Q: The target is a 4'-phosphopantetheinyl transferase superfamily protein from Flavobacterium.

Target sequence: MIGNDIVDLALAKKQSNWRRKGYLEKIFTQQEQHLINNTQNPNLMVWNLWSRKEAAYKIYNRETSIRAFIPLQLECSYESENIGTVSCRGFEYFTKTVLSEDFVYTIAVSQQDLFKTIAAIVIEDKIIKVDGIPFLENQNSSFKRVVSITHHGRFWKGIALKFEY

Starting minibinder sequence: QKLGLTKEELAELKKIKDEYFKSDDDFDEFFAEIKDFVKKNGPYASLGDIVEALKELLKKFASKPISQDDLSFLFDLMRPFKFGYDFDQ

The two are predicted to dock like this:
Amino acid sequence: MIGNDIVDLALAKKQSNWRRKGYLEKIFTQQEQHLINNTQNPNLMVWNLWSRKEAAYKIYNRETSIRAFIPLQLECSYESENIGTVSCRGFEYFTKTVLSEDFVYTIAVSQQDLFKTIAAIVIEDKIIKVDGIPFLENQNSSFKRVVSITHHGRFWKGIALKFEY
Amino acid sequence: QKLGLTKEELAELKKIKDEYFKSDDDFDEFFAEIKDFVKKNGPYASLGDIVEALKELLKKFASKPISQDDLSFLFDLMRPFKFGYDFDQ
Repeated sequence: MIGNDIVDLALAKKQSNWRRKGYLEKIFTQQEQHLINNTQNPNLMVWNLWSRKEAAYKIYNRETSIRAFIPLQLECSYESENIGTVSCRGFEYFTKTVLSEDFVYTIAVSQQDLFKTIAAIVIEDKIIKVDGIPFLENQNSSFKRVVSITHHGRFWKGIALKFEY
Repeated sequence: QKLGLTKEELAELKKIKDEYFKSDDDFDEFFAEIKDFVKKNGPYASLGDIVEALKELLKKFASKPISQDDLSFLFDLMRPFKFGYDFDQ
């Protein structure tokens, strides 16, 4: 399935002090902390890895209906600033990340070939929620299309599968 | 895993309670409501949703406007709940 997460980097800098003692250990594995501590831009790495965990967790939750687990069970395999995987309790998710000076944006999929079936949606598109899960509304009685929506500060992003699910 | 509130986090939380809340009951209700919001909305609550919920609940329960530094502490404290983290462990 699909998930996404966006981080407004300027706003995140105001809203979060991730350098606070003990904080990284709550969210990030030792391997991820090593990545954060050994990059020229630790702040960007923190939000890069965070966005991957968030995007993957949306898939994990939607597919399993599980909402109770510890963030350290979502482990990123980094690969590069733009590509990686996230493992969680025997599941593996594939991530693509776009970086800019203003934001970090990650899309996650349950299968690699889903990346080519993703279409962007805009804030004007009509979204309905069924049991809290967002779906794209359309007038042509197609089956429900899976969507993922994220917003932070200046940014709103939505994605949908091109095909019915 | 053994993830709970550190001694430093508990001390900062007590300072926030003493500064911004009239009573322990008001603080306890505020804290329970924000925890519940994050757990219920989990993967579907964006960073923006968490900040908005914190601000709304602070308007309801706090005796005065919260500083940016104290808001930042609460925001960071709440984020692990998105992944089912329990502050009492």

A: Every structure and outcome here is a computed prediction, with no binding measurement behind it.

Q: The first trial makes the binder edits N41Y in helix 2 and V51A in helix 3. What happens?

A: Predicted affinity rises over the starting design. Binder Asn41 has no stable partner, whereas the larger tyrosine rests against target Asp131 and Gly132. Binder position 51 only grazes target Gln15 either way, and binder Pro43 gains contact with target Arg67. The added packing may help, though neither edit is tested alone. This design becomes the reference, the best so far, on which new edits are made and judged.

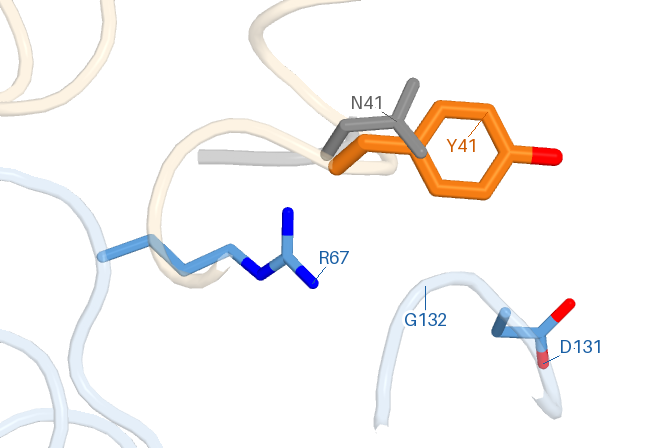
N41Y is shown near target Arg67, Asp131 and Gly132, with the old side chain gray, the new one orange and target residues blue. In every panel, a dashed line is a polar contact in that particular model; the description keeps to bonds found in a majority of the models.

Q: What about R79P with P80N, in helix 4?

A: Computed binding goes down, so both are dropped. Binder Arg79 hydrogen-bonds to target Ser16 and Tyr23 and lies against Tyr23, Trp47 and Trp50. Proline cannot donate those bonds and touches only target Ile27 and Trp50. Binder position 80 shifts from target Ile27 to Lys26. Losing the arginine's network is a plausible cause, but the paired edit may contribute.

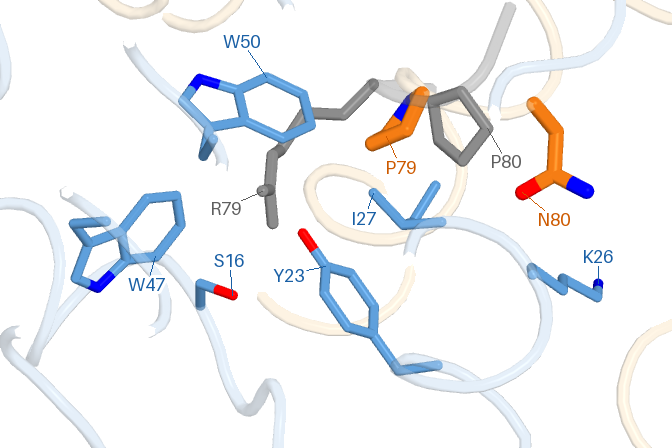
R79P and P80N appear with target Ser16, Tyr23, Lys26, Ile27, Trp47 and Trp50.

Q: How does F30L, in helix 2, fare?

A: Predicted affinity falls sharply, and the binder keeps Phe30. Neither side chain holds a contact with the target, so direct interactions don't explain this. Elsewhere, binder Gly4, Ser46 and Pro80 lose contacts, while Pro80 and Tyr85 meet target Phe69. The phenylalanine may support the binder's own fold.

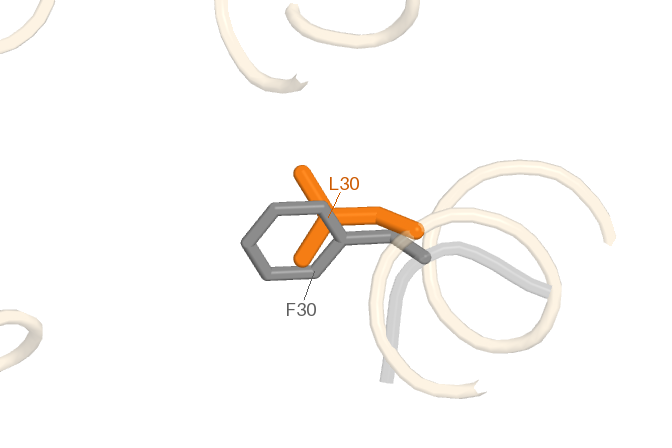
F30L is shown with no target residue close enough to draw.

Q: And D76V, in helix 4?

A: That design is far less likely to bind, by the model, and is set aside. Binder Asp76 hydrogen-bonds to target Ser16 and the Asn17 backbone, touches Tyr23 and forms a salt bridge with Arg20. With valine, the binder cannot be placed reliably, probably because a nonpolar side chain cannot satisfy this polar site.

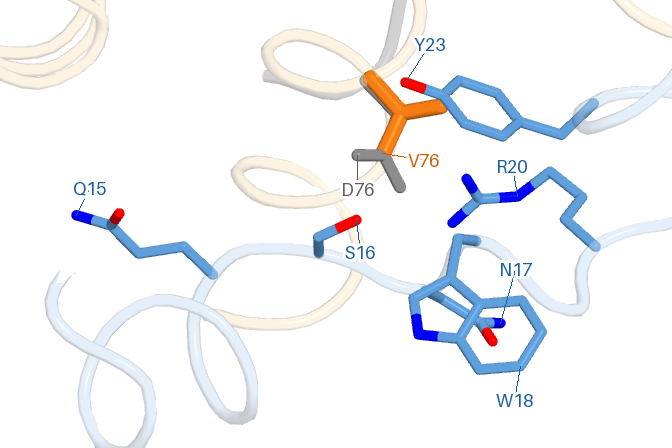
D76V is laid onto the earlier design's pose, near target Ser16, Asn17, Arg20 and Tyr23.

Q: What comes of F75Q with K82N, on the same helix?

A: Predicted affinity is much lower, and the reference stands. Binder Phe75 lies against target Gln15 and Ser16, while binder Lys82 forms a salt bridge with target Glu54. The variant has no trustworthy placement, so its contacts are unknown. Losing the ring, the charge or both could be responsible.

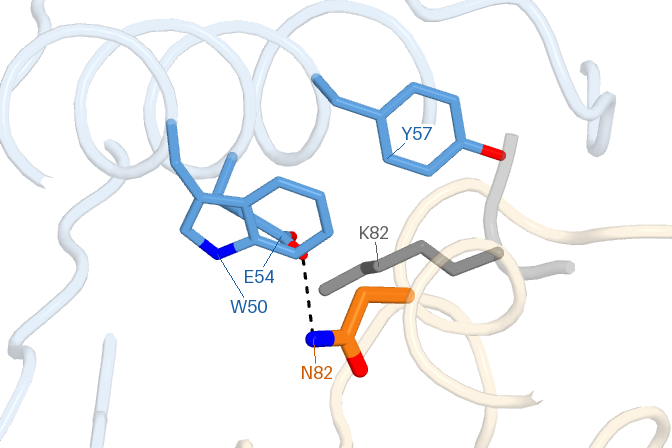
K82N is shown beside target Trp50, Glu54 and Tyr57.

Q: What does F83K, also in helix 4, do?

A: Predicted affinity decreases, so the binder keeps Phe83. Its ring sits among target Trp50, Lys53, Tyr57, Pro71 and Leu74. Lysine trades that packing for a salt bridge with target Glu54, and hydrogen bonds from the binder's backbone to target Tyr57, Phe69 and Ile70 disappear. A charge pair seems a poor substitute for filling this largely hydrophobic pocket.

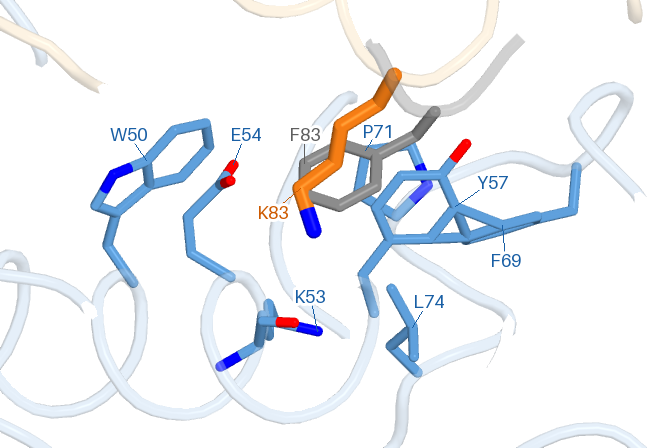
F83K appears among target Trp50, Glu54, Tyr57, Pro71 and Leu74.

Q: What about F73L, earlier in that helix?

A: Computed binding goes up, and this becomes the reference. Both side chains rest on target Arg20. Binder Tyr44 gains contact with target Lys58, and the backbone of binder Asp76 bonds to target Tyr23, while bonds to target Tyr57 and Phe69 are lost. This mixed exchange offers no clear explanation.

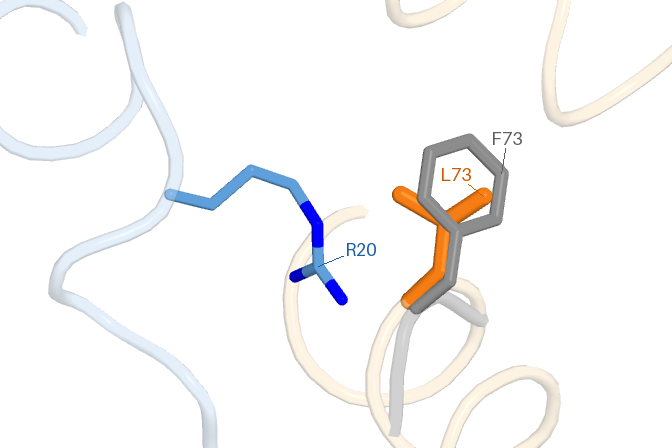
F73L is shown next to target Arg20.

Q: How does Y44E in helix 2 with P80V in helix 4 turn out?

A: Predicted affinity increases, and both edits enter the reference. Binder Tyr44 touches target Lys58, Arg62 and Ile133 and hydrogen-bonds to Asn61; glutamate replaces all this with a salt bridge to Arg62. Binder Val80 keeps proline's contacts with target Lys26 and Ile27 and adds Tyr23 and Phe69. Binder Ser72 also gains a hydrogen bond to target Arg20. Charge pairing and broader hydrophobic packing could each help, but the trial cannot separate them.

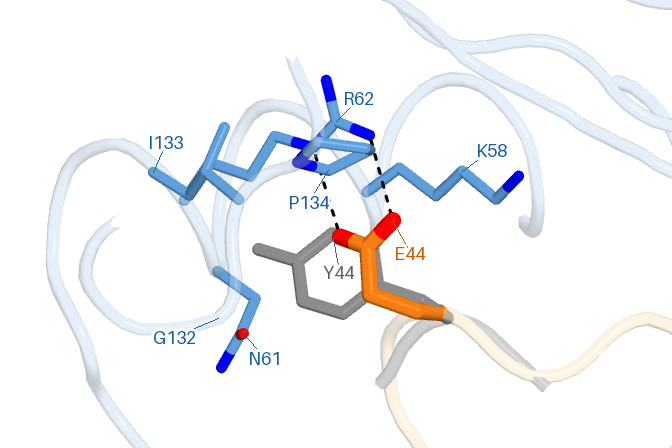
Y44E appears with target Lys58, Asn61, Arg62 and Ile133.

Q: And F61Y in helix 3 with S72A in helix 4?

A: Predicted affinity is about the same, so neither is kept. Binder position 61 has no lasting target contact with either ring. Binder Ala72 still touches target Ser16 but lacks the hydroxyl that bonds to target Arg20, which gains a bond from the backbone of binder Asp69.

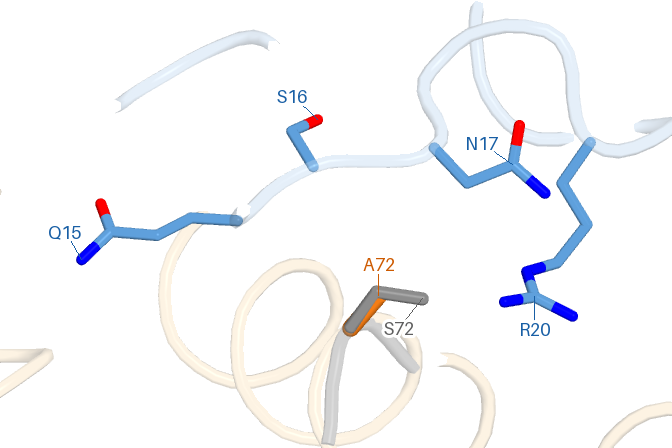
S72A is shown with target Gln15, Ser16, Asn17 and Arg20.

Q: What does S72A do alone?

A: Computed binding is essentially unchanged, and the binder keeps Ser72. Again the contact with target Ser16 survives and the hydrogen bond to Arg20 goes. That bond appears dispensable, perhaps because it offers little over bonding to water. The comparison also suggests that F61Y has little effect.

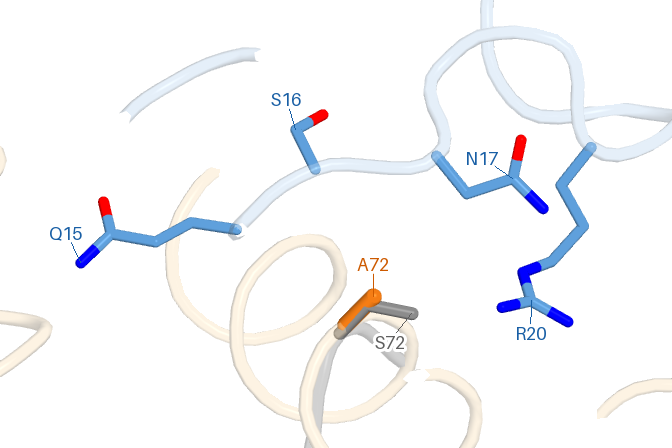
S72A appears beside target Gln15, Ser16, Asn17 and Arg20.

Q: What about G4S, in the loop near the binder's N-terminus?

A: Predicted affinity holds roughly level, leaving the reference as it is. The backbone of binder Gly4 hydrogen-bonds to target Lys26, which serine only brushes. Binder Leu3 now leans on that lysine, possibly offsetting the loss.

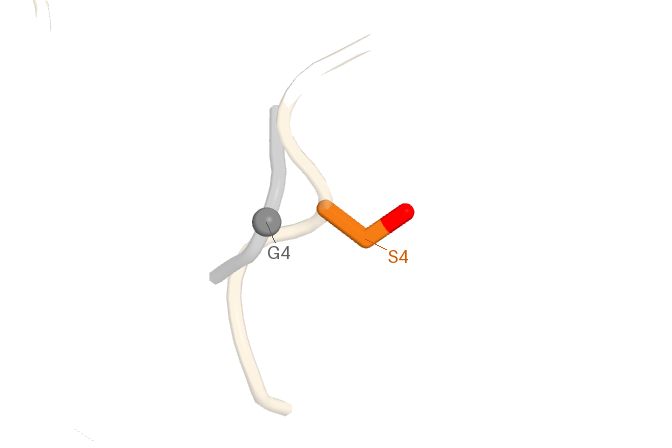
G4S is shown with no target residue within drawing distance.

Q: How does A53T, in helix 3, fare?

A: The design is more likely to bind, by the model, and becomes the reference. Neither alanine nor threonine engages the target steadily, so the effect is presumably indirect. Binder Ser72 switches its hydrogen bond from target Arg20 to the Gln15 backbone, and binder Phe83 gains packing against target Phe69.

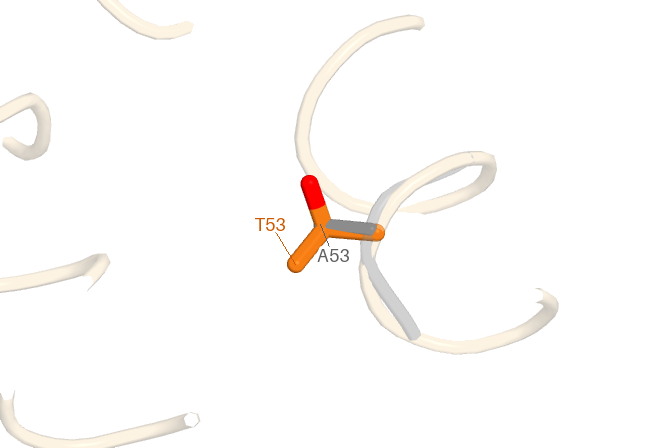
A53T appears with no target residue near enough to draw.

Q: What happens with Q68H, in helix 4?

A: Predicted affinity is lower, and the edit is dropped. Histidine keeps glutamine's hydrogen bond to the backbone of target Lys14 and adds packing there, so local contacts don't explain the decline. Farther off, binder Lys39 gains a bond to target Arg67, while binder Phe83 loses its backbone bond to target Ile70, which may matter more.

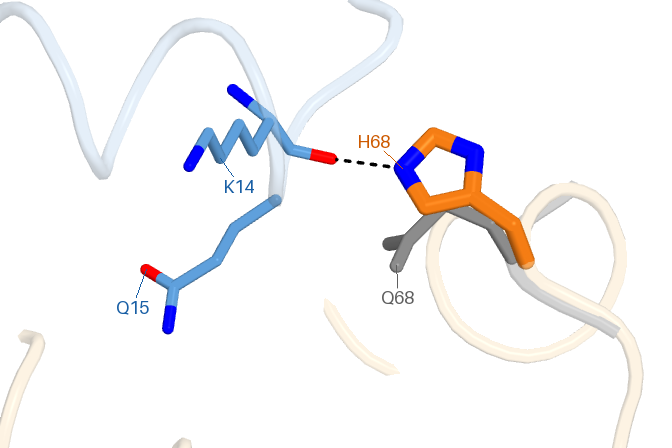
Q68H is shown beside target Lys14 and Gln15.

Q: And E52D in helix 3 with K82R in helix 4?

A: Computed binding goes down steeply, so neither is kept. Either acid at binder position 52 only skims target His151. Binder Arg82 preserves the salt bridge with target Glu54 but loses lysine's packing against Trp50 and Glu54. Binder Leu47 also parts from target Trp47, and binder Phe83 from target Phe69 and Ile70, despite new contacts at target Arg67. Arginine's bulkier tip may fit poorly, though E52D could share the blame.

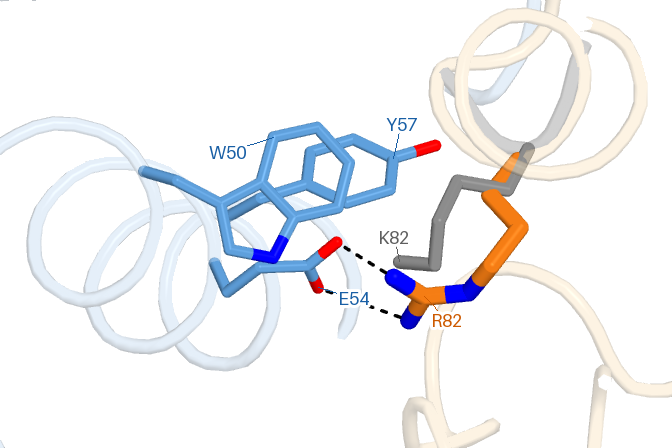
K82R appears with target Trp50, Glu54 and Tyr57.

Q: What about E44V in helix 2 with D76E in helix 4?

A: Predicted affinity falls a long way, and the reference stays. Binder Val44 gives up the salt bridge with target Arg62 and scarcely reaches Lys58 and Gly132. Binder Glu76 still bonds to target Ser16 but loses aspartate's hydrogen bonds to Asn17 and Tyr23. Nearby, binder Arg79 loses its hold on target Ser16 and Tyr23. The longer acid may disrupt this network, but its effect cannot be separated from the lost salt bridge.

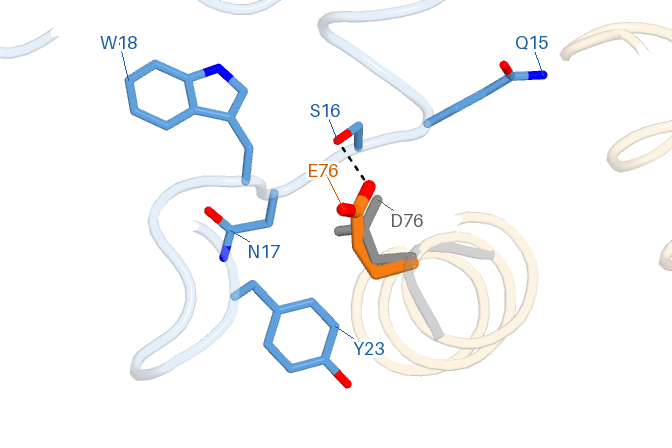
D76E is shown among target Gln15, Ser16, Asn17, Trp18 and Tyr23.

Q: Which design is best overall?

A: The one carrying N41Y, Y44E, V51A, A53T, F73L and P80V. Its predicted affinity is far higher than the starting design's, and its interface is modelled with confidence.

Final sequence: QKLGLTKEELAELKKIKDEYFKSDDDFDEFFAEIKDFVKKYGPEASLGDIAETLKELLKKFASKPISQDDLSLLFDLMRVFKFGYDFDQ

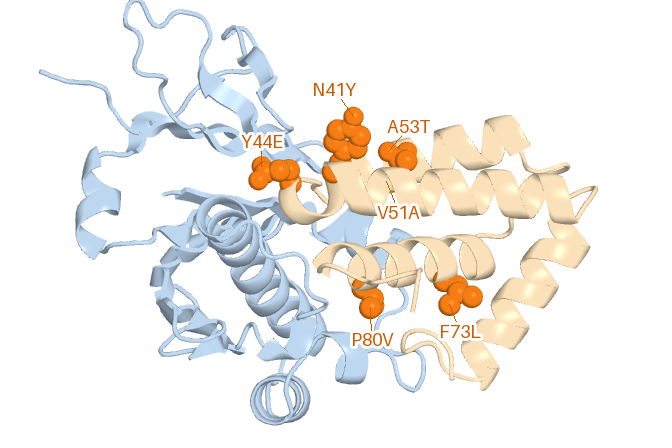
The final complex shows the target in pale blue, the binder in pale orange and side chains that differ from the start as orange spheres.

Q: What does this target want from a binder?

A: The predictions favor an interface built around binder helix 4. It has a short acid, Asp76, bonding to target Ser16 and Asn17, and an aromatic ring, Phe83, among target Trp50, Tyr57, Pro71 and Leu74. On the less certain evidence of paired edits, they also favor binder Arg79 against target Ser16 and Tyr23, binder Lys82 at target Glu54, hydrophobic binder Val80 by target Ile27 and Phe69, and, in helix 2, acidic binder Glu44 facing target Arg62.

Single edits support leucine at binder position 73 and threonine at 53. Binder Ser46 through Asp49 also contact the target, around His151 and Trp50, but no trial tests them.

The predictions argue against valine at binder position 76, lysine at 83 and leucine in place of Phe30, even though that residue has no steady target contact. Keeping a charge is no guarantee either, since K82R and D76E each appear in a design with much lower predicted affinity.